# Antibody Fv substitutions against the DUF6968 domain-containing protein from Bosea sp. Leaf344

Target: MKILERVLHYSAKERAFEIPISIDLPVQGERDWSCLYRIGWPDGTHNGSGYGLDGMQALMLALQAIGADIYTSAYHRSGRLSWLDLGDGYGFPVPKTISHLLIGTDAAAIEAPR

Starting Fv, numbered sequentially along each chain: VH: QVQLVQSGAEVKKPGSSVKVSCKASGGTLKLFDYSWVRQAPGQGLEWMGWIFPLFGETNYAQKFQGRVIITADESSNTAYMELNSLKSEDTAVYYCAKEGLGSAGSSSRHVIFFIDIWGQGTMVTVSS VL: DIVLTQTPLSLPVSLGDQASISCRSSQSLDNSDGYHSLHWYLQKPGQSPKLLIYKVSNRFSGVPDRFSGSGSGTDFTLKISRVEAEDLGVYFCSQSSYSTPATFGAGTKLELK

Folding the sequences together gives this model.
């Protein structure tokens, strides 16, 4: 059951194209909770999951997995992918090990004042 | 970065067809869009059409509509331009070219595209 | 379509000269953000065109600082402060305005006197 959606854009000379991202309701499995997500890449939908001790943790880890998938993708590296404006981040968290890849508002969000 | 390597020169008779290949190296063809531009001997540059392989989209200049077919093959990382019903006026160097972009501001609507990488060109001579 | 008119069509120079090439468009190339969709290419003898300047005044990677671009509206200029032998060839302006086909000027041949 899809509960959330965001649409990214992939820019080209003649127009931009939509890249849908969706997250399903976290569900309890046999050993843990899972939160499914989909990234609608044009050459094949990427399906993934966050897994957690409860639905909250599964959802949080799914959001980080989406961020990681975007920032490590060739679509991000092409410079053509955006949420709002090119170069302005995508509004997803990432695991700490790749936080150095963040751009724009995504990078600003983790550089809170100390 | 992406480099574009084109097929070799061709000599054709009027009424025949030519298919020019453009192989990308140092990058993935489908992630970008490409234009085809030709240059008759001693003349300027003429845009023929455009392809975006990732989404399977093409657009052709009105002058070439019905005669030009632009395609791409992801497995070989190669784009193609086919020009049919050749005439002597089609004698030219044919280029494939990658579209690049630069920020025009903070909005995607204001992004400016321009050709940043050209193939080496393919001479097509149409003579009887 | 947007027509680009280059002047001069031929520009004989001596090495070390300053060179100036003009490009005039049939329509304004201004956009609301103050950026312009006019670019400059150099085609050396026997080679494909290469990007020199994009968006009026931005030098592409590896382009020497003796190349500079300026202009707005319908009138644009490429300048070479001191011409070197490697600068000889044909210079094209090009526009990539939104929603129109890309077009090119007829070219300016920079050649030795």
């Amino acid at each position: 059951m899809k509960i959330l959606e965001r649409v990214l854009h992939y820019s080209a000379k003649e127009r931009a194209f939509e890249i849908p991202i969706s997250i399903d309701l976290p569900v309890q499995g046999e050993r843990d909770w899972s939160c499914l997500y989909r990234i609608g890449w044009p050459d094949g939908t990427h399906n993934g999951s966050g897994y957690g001790l409860d639905g909250m943790q599964a959802l949080m880890l799914a959001l980080q997995a989406i961020g990681a998938d975007i920032y490590t993708s060739a679509y991000h590296r092409s410079g053509r992918l955006s949420w709002l404006d090119l170069g302005d981040g995508y509004g997803f968290p990432v695991p700490k090990t790749i936080s150095h890849l963040l751009i724009g508002t995504d990078a600003a969000a983790i550089e809170a004042p100390r | 970065q992406v480099q574009l390597v084109q097929s070799g020169a061709e000599v054709k008779k009027p009424g025949s067809s030519v298919k020019v290949s453009c192989k990308a190296s140092g990058g993935t063809l489908k992630l970008f869009d490409y234009s085809w531009v030709r240059q008759a001997p001693g003349q300027g540059l003429e845009w023929m059409g455009w392809i975006f392989p990732l989404f399977g989209e093409t657009n052709y200049a009105q002058k070439f509509q019905g005669r030009v077919i632009i395609t791409a093959d992801e497995s070989s990382n190669t784009a193609y331009m086919e020009l049919n019903s050749l005439k002597s006026e089609d004698t030219a160097v044919y280029y494939c070219a990658k579209e690049g972009l630069g920020s025009a501001g903070s909005s995607s609507r204001h992004v400016i595209f321009f050709i940043d990488i050209w193939g080496q060109g393919t001479m097509v001579t149409v003579s009887s | 379509d947007i027509v680009l008119t280059q002047t001069p069509l031929s520009l004989p120079v001596s090495l070390g000269d300053q060179a100036s090439i003009s490009c005039r468009s049939s329509q304004s190339l201004d956009n609301s953000d103050g950026y312009h969709s006019l670019h400059w290419y150099l085609q050396k003898p026997g080679q494909s065109p290469k990007l020199l300047i994009y968006k009026v005044s931005n030098r592409f990677s590896g382009v020497p600082d003796r190349f500079s671009g300026s202009g707005s509206g319908t009138d644009f200029t490429l300048k070479i402060s001191r011409v070197e032998a490697e600068d000889l060839g044909v210079y094209f302006c090009s526009q990539s305005s939104y929603s129109t086909p890309a077009t090119f000027g007829a070219g300016t041949k920079l050649e030795l006197k």

Every structure and binding effect described here is a computational prediction, not a measurement.

## VH L31→V and S107→H

Q: VH L31 in CDR-H1 hydrogen-bonds through its backbone to target Y10 and meets helix residues A74 and Y75. VH S107 in CDR-H3 grazes target D85. How do valine and histidine compare?

A: Predicted affinity falls sharply. VH V31 keeps these contacts and adds target S78, but VH L54 and F55 lose target Y10, suggesting a disturbed hydrophobic cluster.

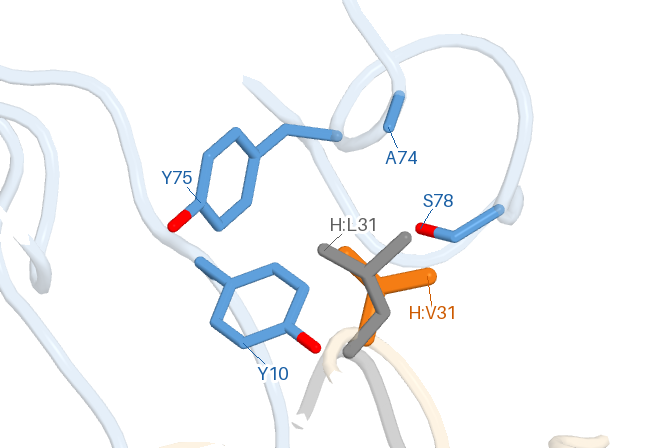
VH L31→V near target Y10, A74, Y75 and S78, with the old side chain gray, the new orange and target residues blue. These views use one predicted model apiece and draw its polar contacts as dashes; only those that persist from model to model count as bonds in the text.

## VH L54→Y and F113→Y

Q: VH L54 in CDR-H2 touches target Y10, P42 and Y75. VH F113 in CDR-H3 lies against target S11, A12, K13 and R80. What do tyrosines do here?

A: The predicted effect is strongly negative. No reliable pose emerges, so crowding by the larger side chains is only a guess.

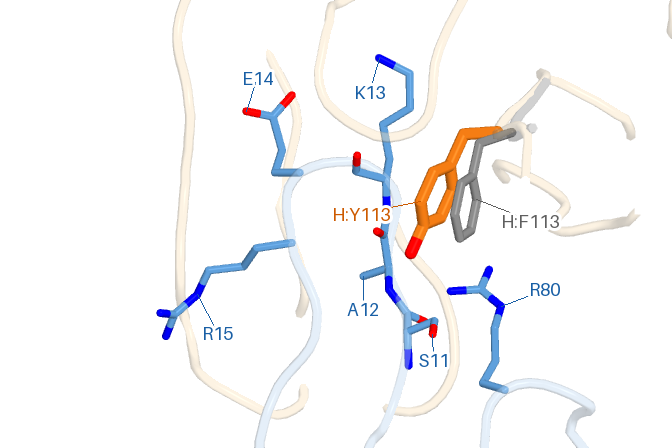
VH F113→Y, overlaid on the earlier pose, near target S11, A12, K13 and R80.

## VL Y35→D and Y98→H

Q: Neither VL Y35 in CDR-L1 nor VL Y98 in CDR-L3 steadily contacts the target. Does substituting them matter?

A: Predicted affinity rises, and this candidate becomes the current lead. VL H98 brushes target K13 while VL D35 makes no steady contact, which leaves the gain largely unexplained.

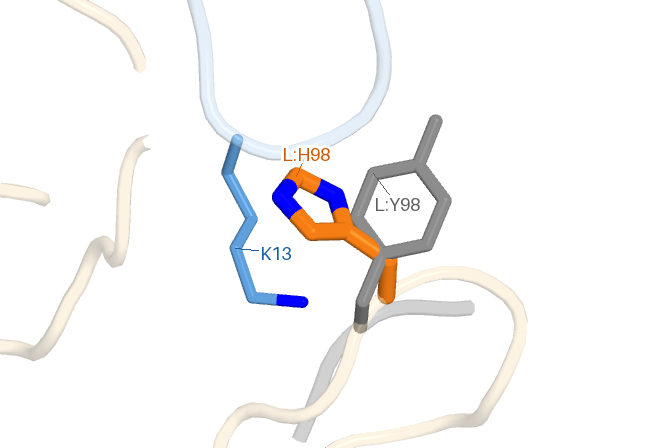
VL Y98→H beside target K13.

## VH F55→Y and E99→D

Q: VH F55 in CDR-H2 covers target Y10, F17, I19 and P42. VH E99 in CDR-H3 touches target K13 and makes a backbone hydrogen bond to R80. What follows from an added hydroxyl and a shorter acid?

A: A large predicted loss follows. The pose changes: VH Y55 meets target T72, and VH D99 has no steady partner. The hydroxyl may suit the hydrophobic patch poorly, or aspartate may lack reach.

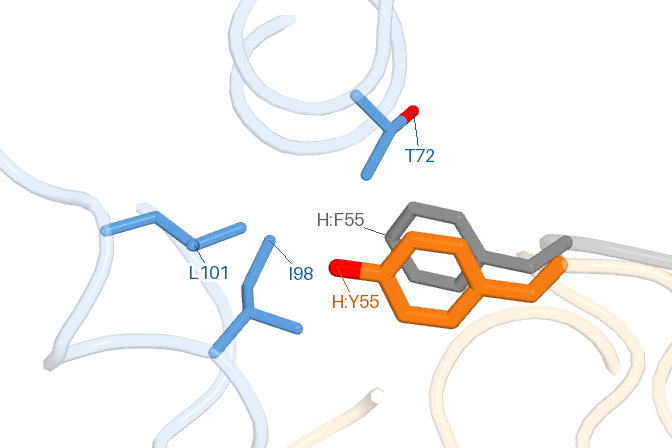
VH F55→Y, with the old binder overlaid on the new pose, near target T72, I98 and L101.

## VH F55→M and S107→T

Q: VH F55 sits on that hydrophobic patch, and VH S107 skims target D85 and L86. How do methionine and threonine fare?

A: Predicted affinity is about unchanged, and the current lead stays. VH M55 retains only target F17 and P42, while VH T107 remains peripheral. A flexible hydrophobe apparently can replace the ring.

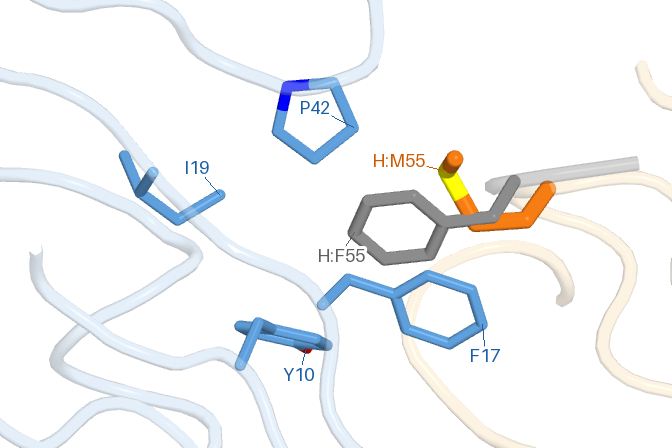
VH F55→M near target Y10, F17, I19 and P42.

## VH F32→I and F113→V

Q: VH F32 in CDR-H1 rests on target S78, and VH F113 spans target S11 to K13 and R80. What happens with branched aliphatic side chains?

A: The candidate ranks far lower, with no dependable pose. Smaller side chains may leave gaps where the rings sat.

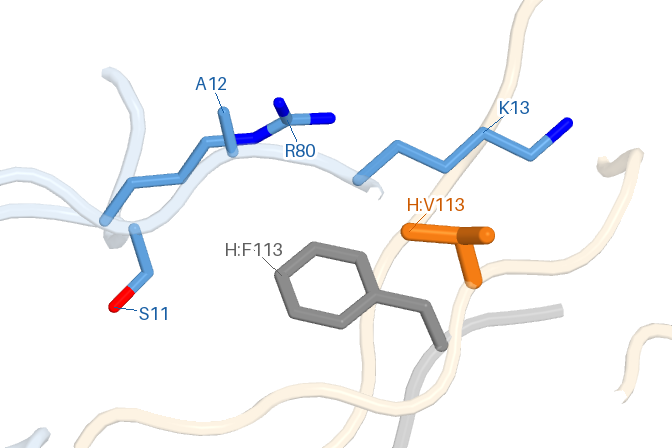
VH F113→V near target S11, A12, K13 and R80.

## VH V111→D and F113→D

Q: In CDR-H3, VH V111 touches target L86, and VH F113 adjoins target K13 and R80. What is the effect of two aspartates?

A: Predicted affinity decreases steeply, and the pose is uncertain. Despite the positive charges nearby, burying acids in place of hydrophobes is probably costly.

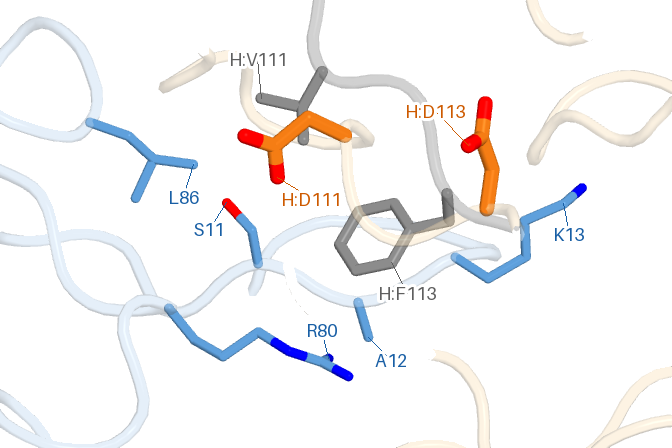
VH V111→D and F113→D, overlaid on the earlier pose, near target K13, R80 and L86.

## VH A104→K and S108→F

Q: Also in CDR-H3, VH A104 has no steady partner and VH S108 just reaches target D85. What do larger residues bring?

A: They bring a predicted gain, and both enter the current lead. VH F108 lies against target strand residues H9 and A16, while VH K104 grazes target L86. Backbone hydrogen bonds now join VH F108 to target L84, and VH G105 and S106 to target L86. The ring may anchor the loop, though neither substitution is tested alone.

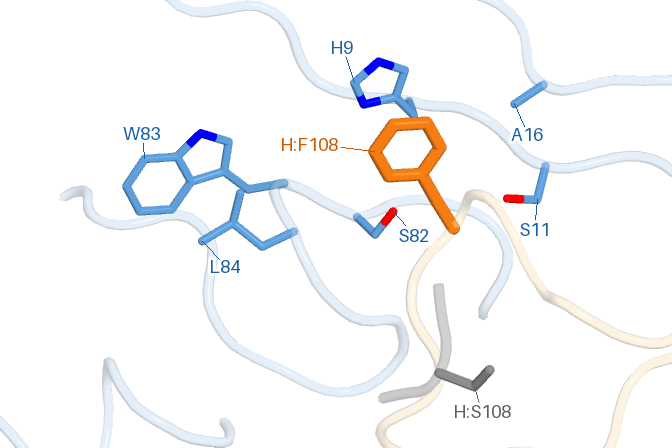
VH S108→F, with the old binder overlaid on the new pose, near target H9, A16 and L84.

## VH W50→N and VL S96→E

Q: VH W50 in CDR-H2 rests against target loop residues K13 and E14, and VL S96 in CDR-L3 brushes that lysine. How does this candidate rank?

A: It ranks lower. VH N50 hydrogen-bonds to target E14 and VL E96 contacts target K13, but VH N59 loses its bond to target E14. The new contacts may not repay the loss of tryptophan's broad surface.

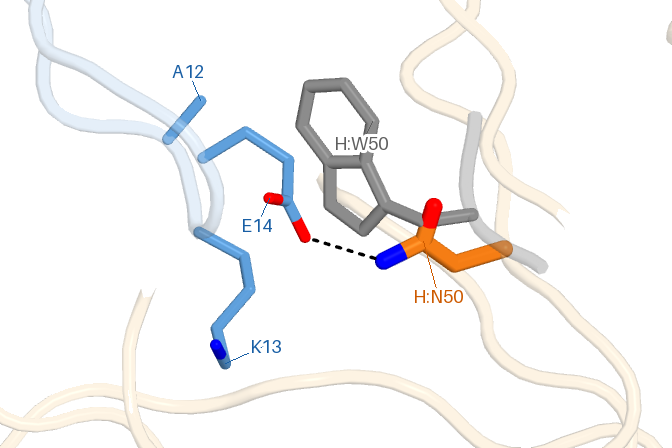
VH W50→N near target A12, K13 and E14.

## VH L31→I and N59→H

Q: VH L31 meets target Y10, A74 and Y75, while VH N59 in CDR-H2 hydrogen-bonds to target E14. What do isoleucine and histidine change?

A: Predicted affinity falls. Both keep their partners, but VH F108 loses its backbone bond to target L84. The local contacts offer no clear explanation.

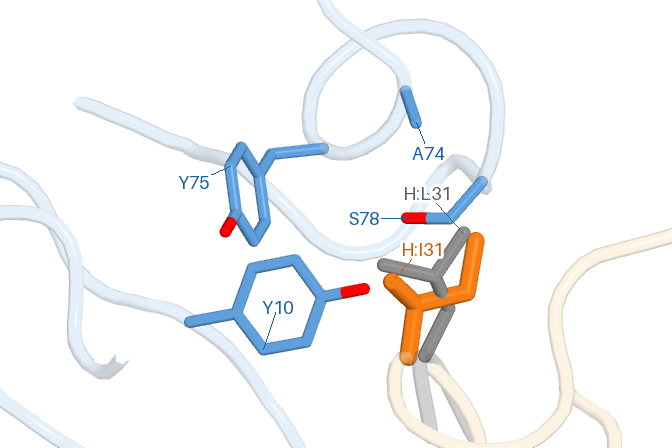
VH L31→I near target Y10, A74, Y75 and S78.

## VH F32→I and D33→Y

Q: VH F32 touches target S78. Its neighbor VH D33 contacts target A12, hydrogen-bonds to the K13 backbone and forms a salt bridge with R80. What comes of substituting both?

A: The predicted loss is large. VH Y33 keeps the hydrogen bond but not the salt bridge, VH I32 has no steady contact, and VH F52 loses target A12 and F17. Both lost charge and added bulk could contribute.

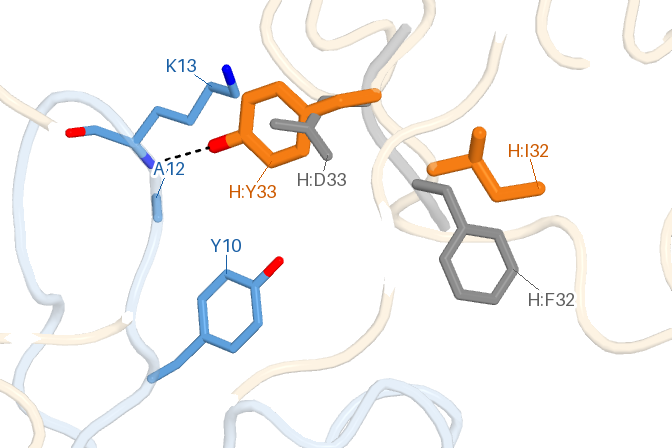
VH F32→I and D33→Y, with the old binder overlaid on the new pose, near target Y10, A12 and K13.

## VH F32→W and L101→E

Q: VH F32 meets target S78, and VH L101 in CDR-H3 lies along target R80. How do a bigger ring and an acid perform?

A: Predicted affinity decreases. VH W32 touches target S78 and R80, but VH E101 only skims that region, forming no salt bridge. Leucine may fit better against the arginine's hydrocarbon stem.

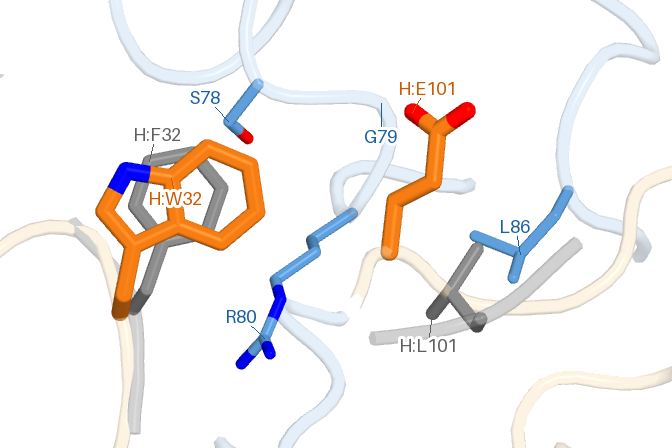
VH F32→W and L101→E near target S78, G79 and R80.

## VH E57→I and V111→D

Q: VH E57 in CDR-H2 forms a salt bridge with target R15 and touches F17. VH V111 meets target L86. What if one charge is removed and another added?

A: The candidate ranks much lower and lacks a trustworthy pose. Isoleucine cannot pair with arginine, and aspartate suits a leucine neighbor poorly, so either could be responsible.

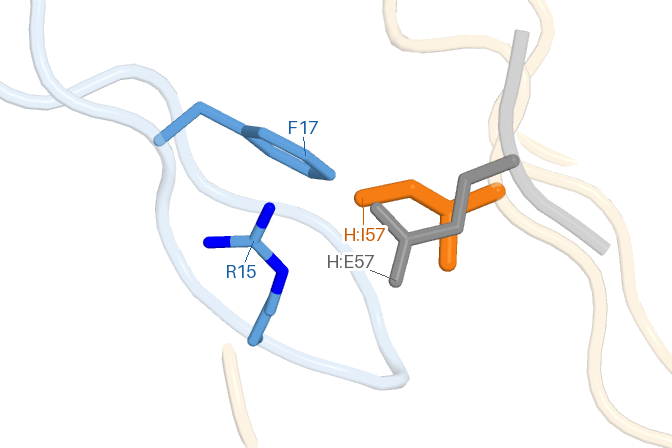
VH E57→I, overlaid on the earlier pose, near target R15 and F17.

## VH D33→H and L54→Q

Q: VH D33 pairs with target R80, and VH L54 nestles among target Y10, P42 and Y75. How do histidine and glutamine compare?

A: Predicted affinity falls steeply, and no convincing pose is found. The pair plausibly gives up both a salt bridge and hydrophobic burial.

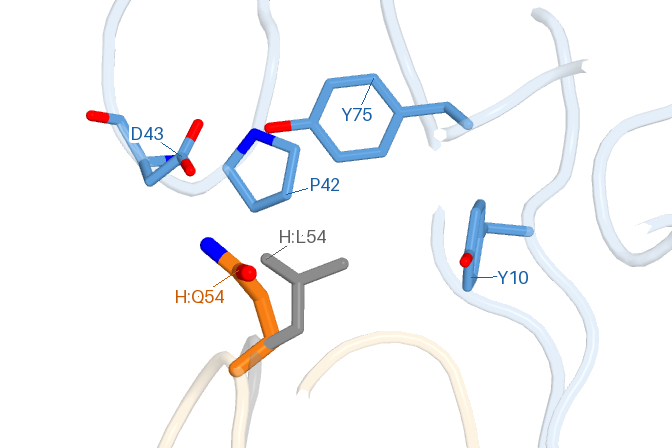
VH L54→Q, overlaid on the earlier pose, near target Y10, P42, D43 and Y75.

## VH L101→Y and F113→D

Q: VH L101 and F113 both contact target R80, and the phenylalanine also covers target S11 to K13. What do these substitutions yield?

A: They yield a large predicted loss. VH Y101 still meets target R80 and VH D113 forms a salt bridge with target K13, but VH F108 loses its bond to target L84 and VH V111 leaves target L86. Charge pairing seems a poor replacement for the ring.

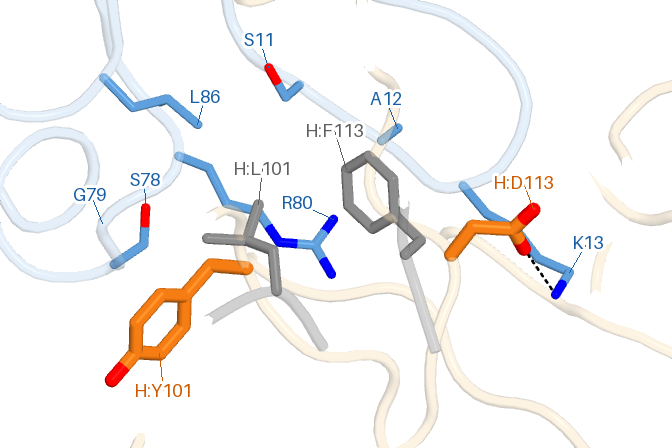
VH L101→Y and F113→D near target K13, R80 and L86.

## VH F32→V and F113→Y

Q: VH F32 rests on target S78, and VH F113 on target S11 to K13 and R80. What do valine and tyrosine do together?

A: The predicted effect is strongly negative. VH V32 trades target S78 for R80. VH Y113 hydrogen-bonds to the backbone of target A12 but loses R80, and VH F108 loses its bond to target L84. The hydroxyl may displace CDR-H3.

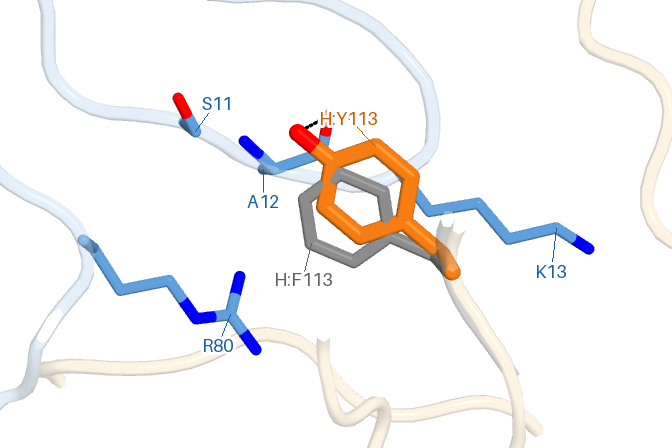
VH F113→Y near target S11, A12, K13 and R80.

## The final design

The best candidate carries VL Y35→D and Y98→H with VH A104→K and S108→F. It ranks higher than the start, and its predicted interface is confident.

Final Fv: VH: QVQLVQSGAEVKKPGSSVKVSCKASGGTLKLFDYSWVRQAPGQGLEWMGWIFPLFGETNYAQKFQGRVIITADESSNTAYMELNSLKSEDTAVYYCAKEGLGSKGSSFRHVIFFIDIWGQGTMVTVSS VL: DIVLTQTPLSLPVSLGDQASISCRSSQSLDNSDGDHSLHWYLQKPGQSPKLLIYKVSNRFSGVPDRFSGSGSGTDFTLKISRVEAEDLGVYFCSQSSHSTPATFGAGTKLELK

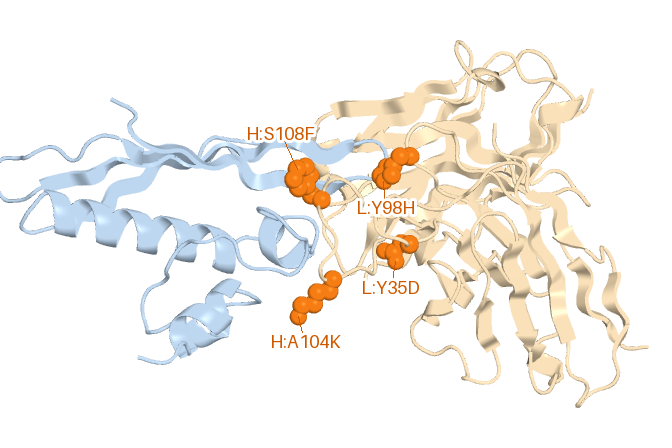
The final complex, with the target pale blue, the binder pale orange and side chains that differ from the start as orange spheres.

## What this target wants

Substitutions come in pairs, so single-position preferences are inferences. The predictions favor hydrophobes at VH F52, L54 and F55 over the patch around target Y10, F17 and P42, with methionine tolerated at VH 55. They favor VH L31 and F32 against the helix, and acids at VH D33 and E57 facing target R80 and R15.

Around target K13, E14 and R80, they favor broad nonpolar surfaces from VH W50, L101 and especially F113: every candidate replacing that phenylalanine ranks far lower. They also favor VH F108 beside target H9 and A16, with CDR-H3 backbone bonds to target L84 and L86.

They disfavor removing the salt-bridging acids, or putting acids in place of VH L101, V111 or F113. Both predicted gains come from positions that previously made little or no contact.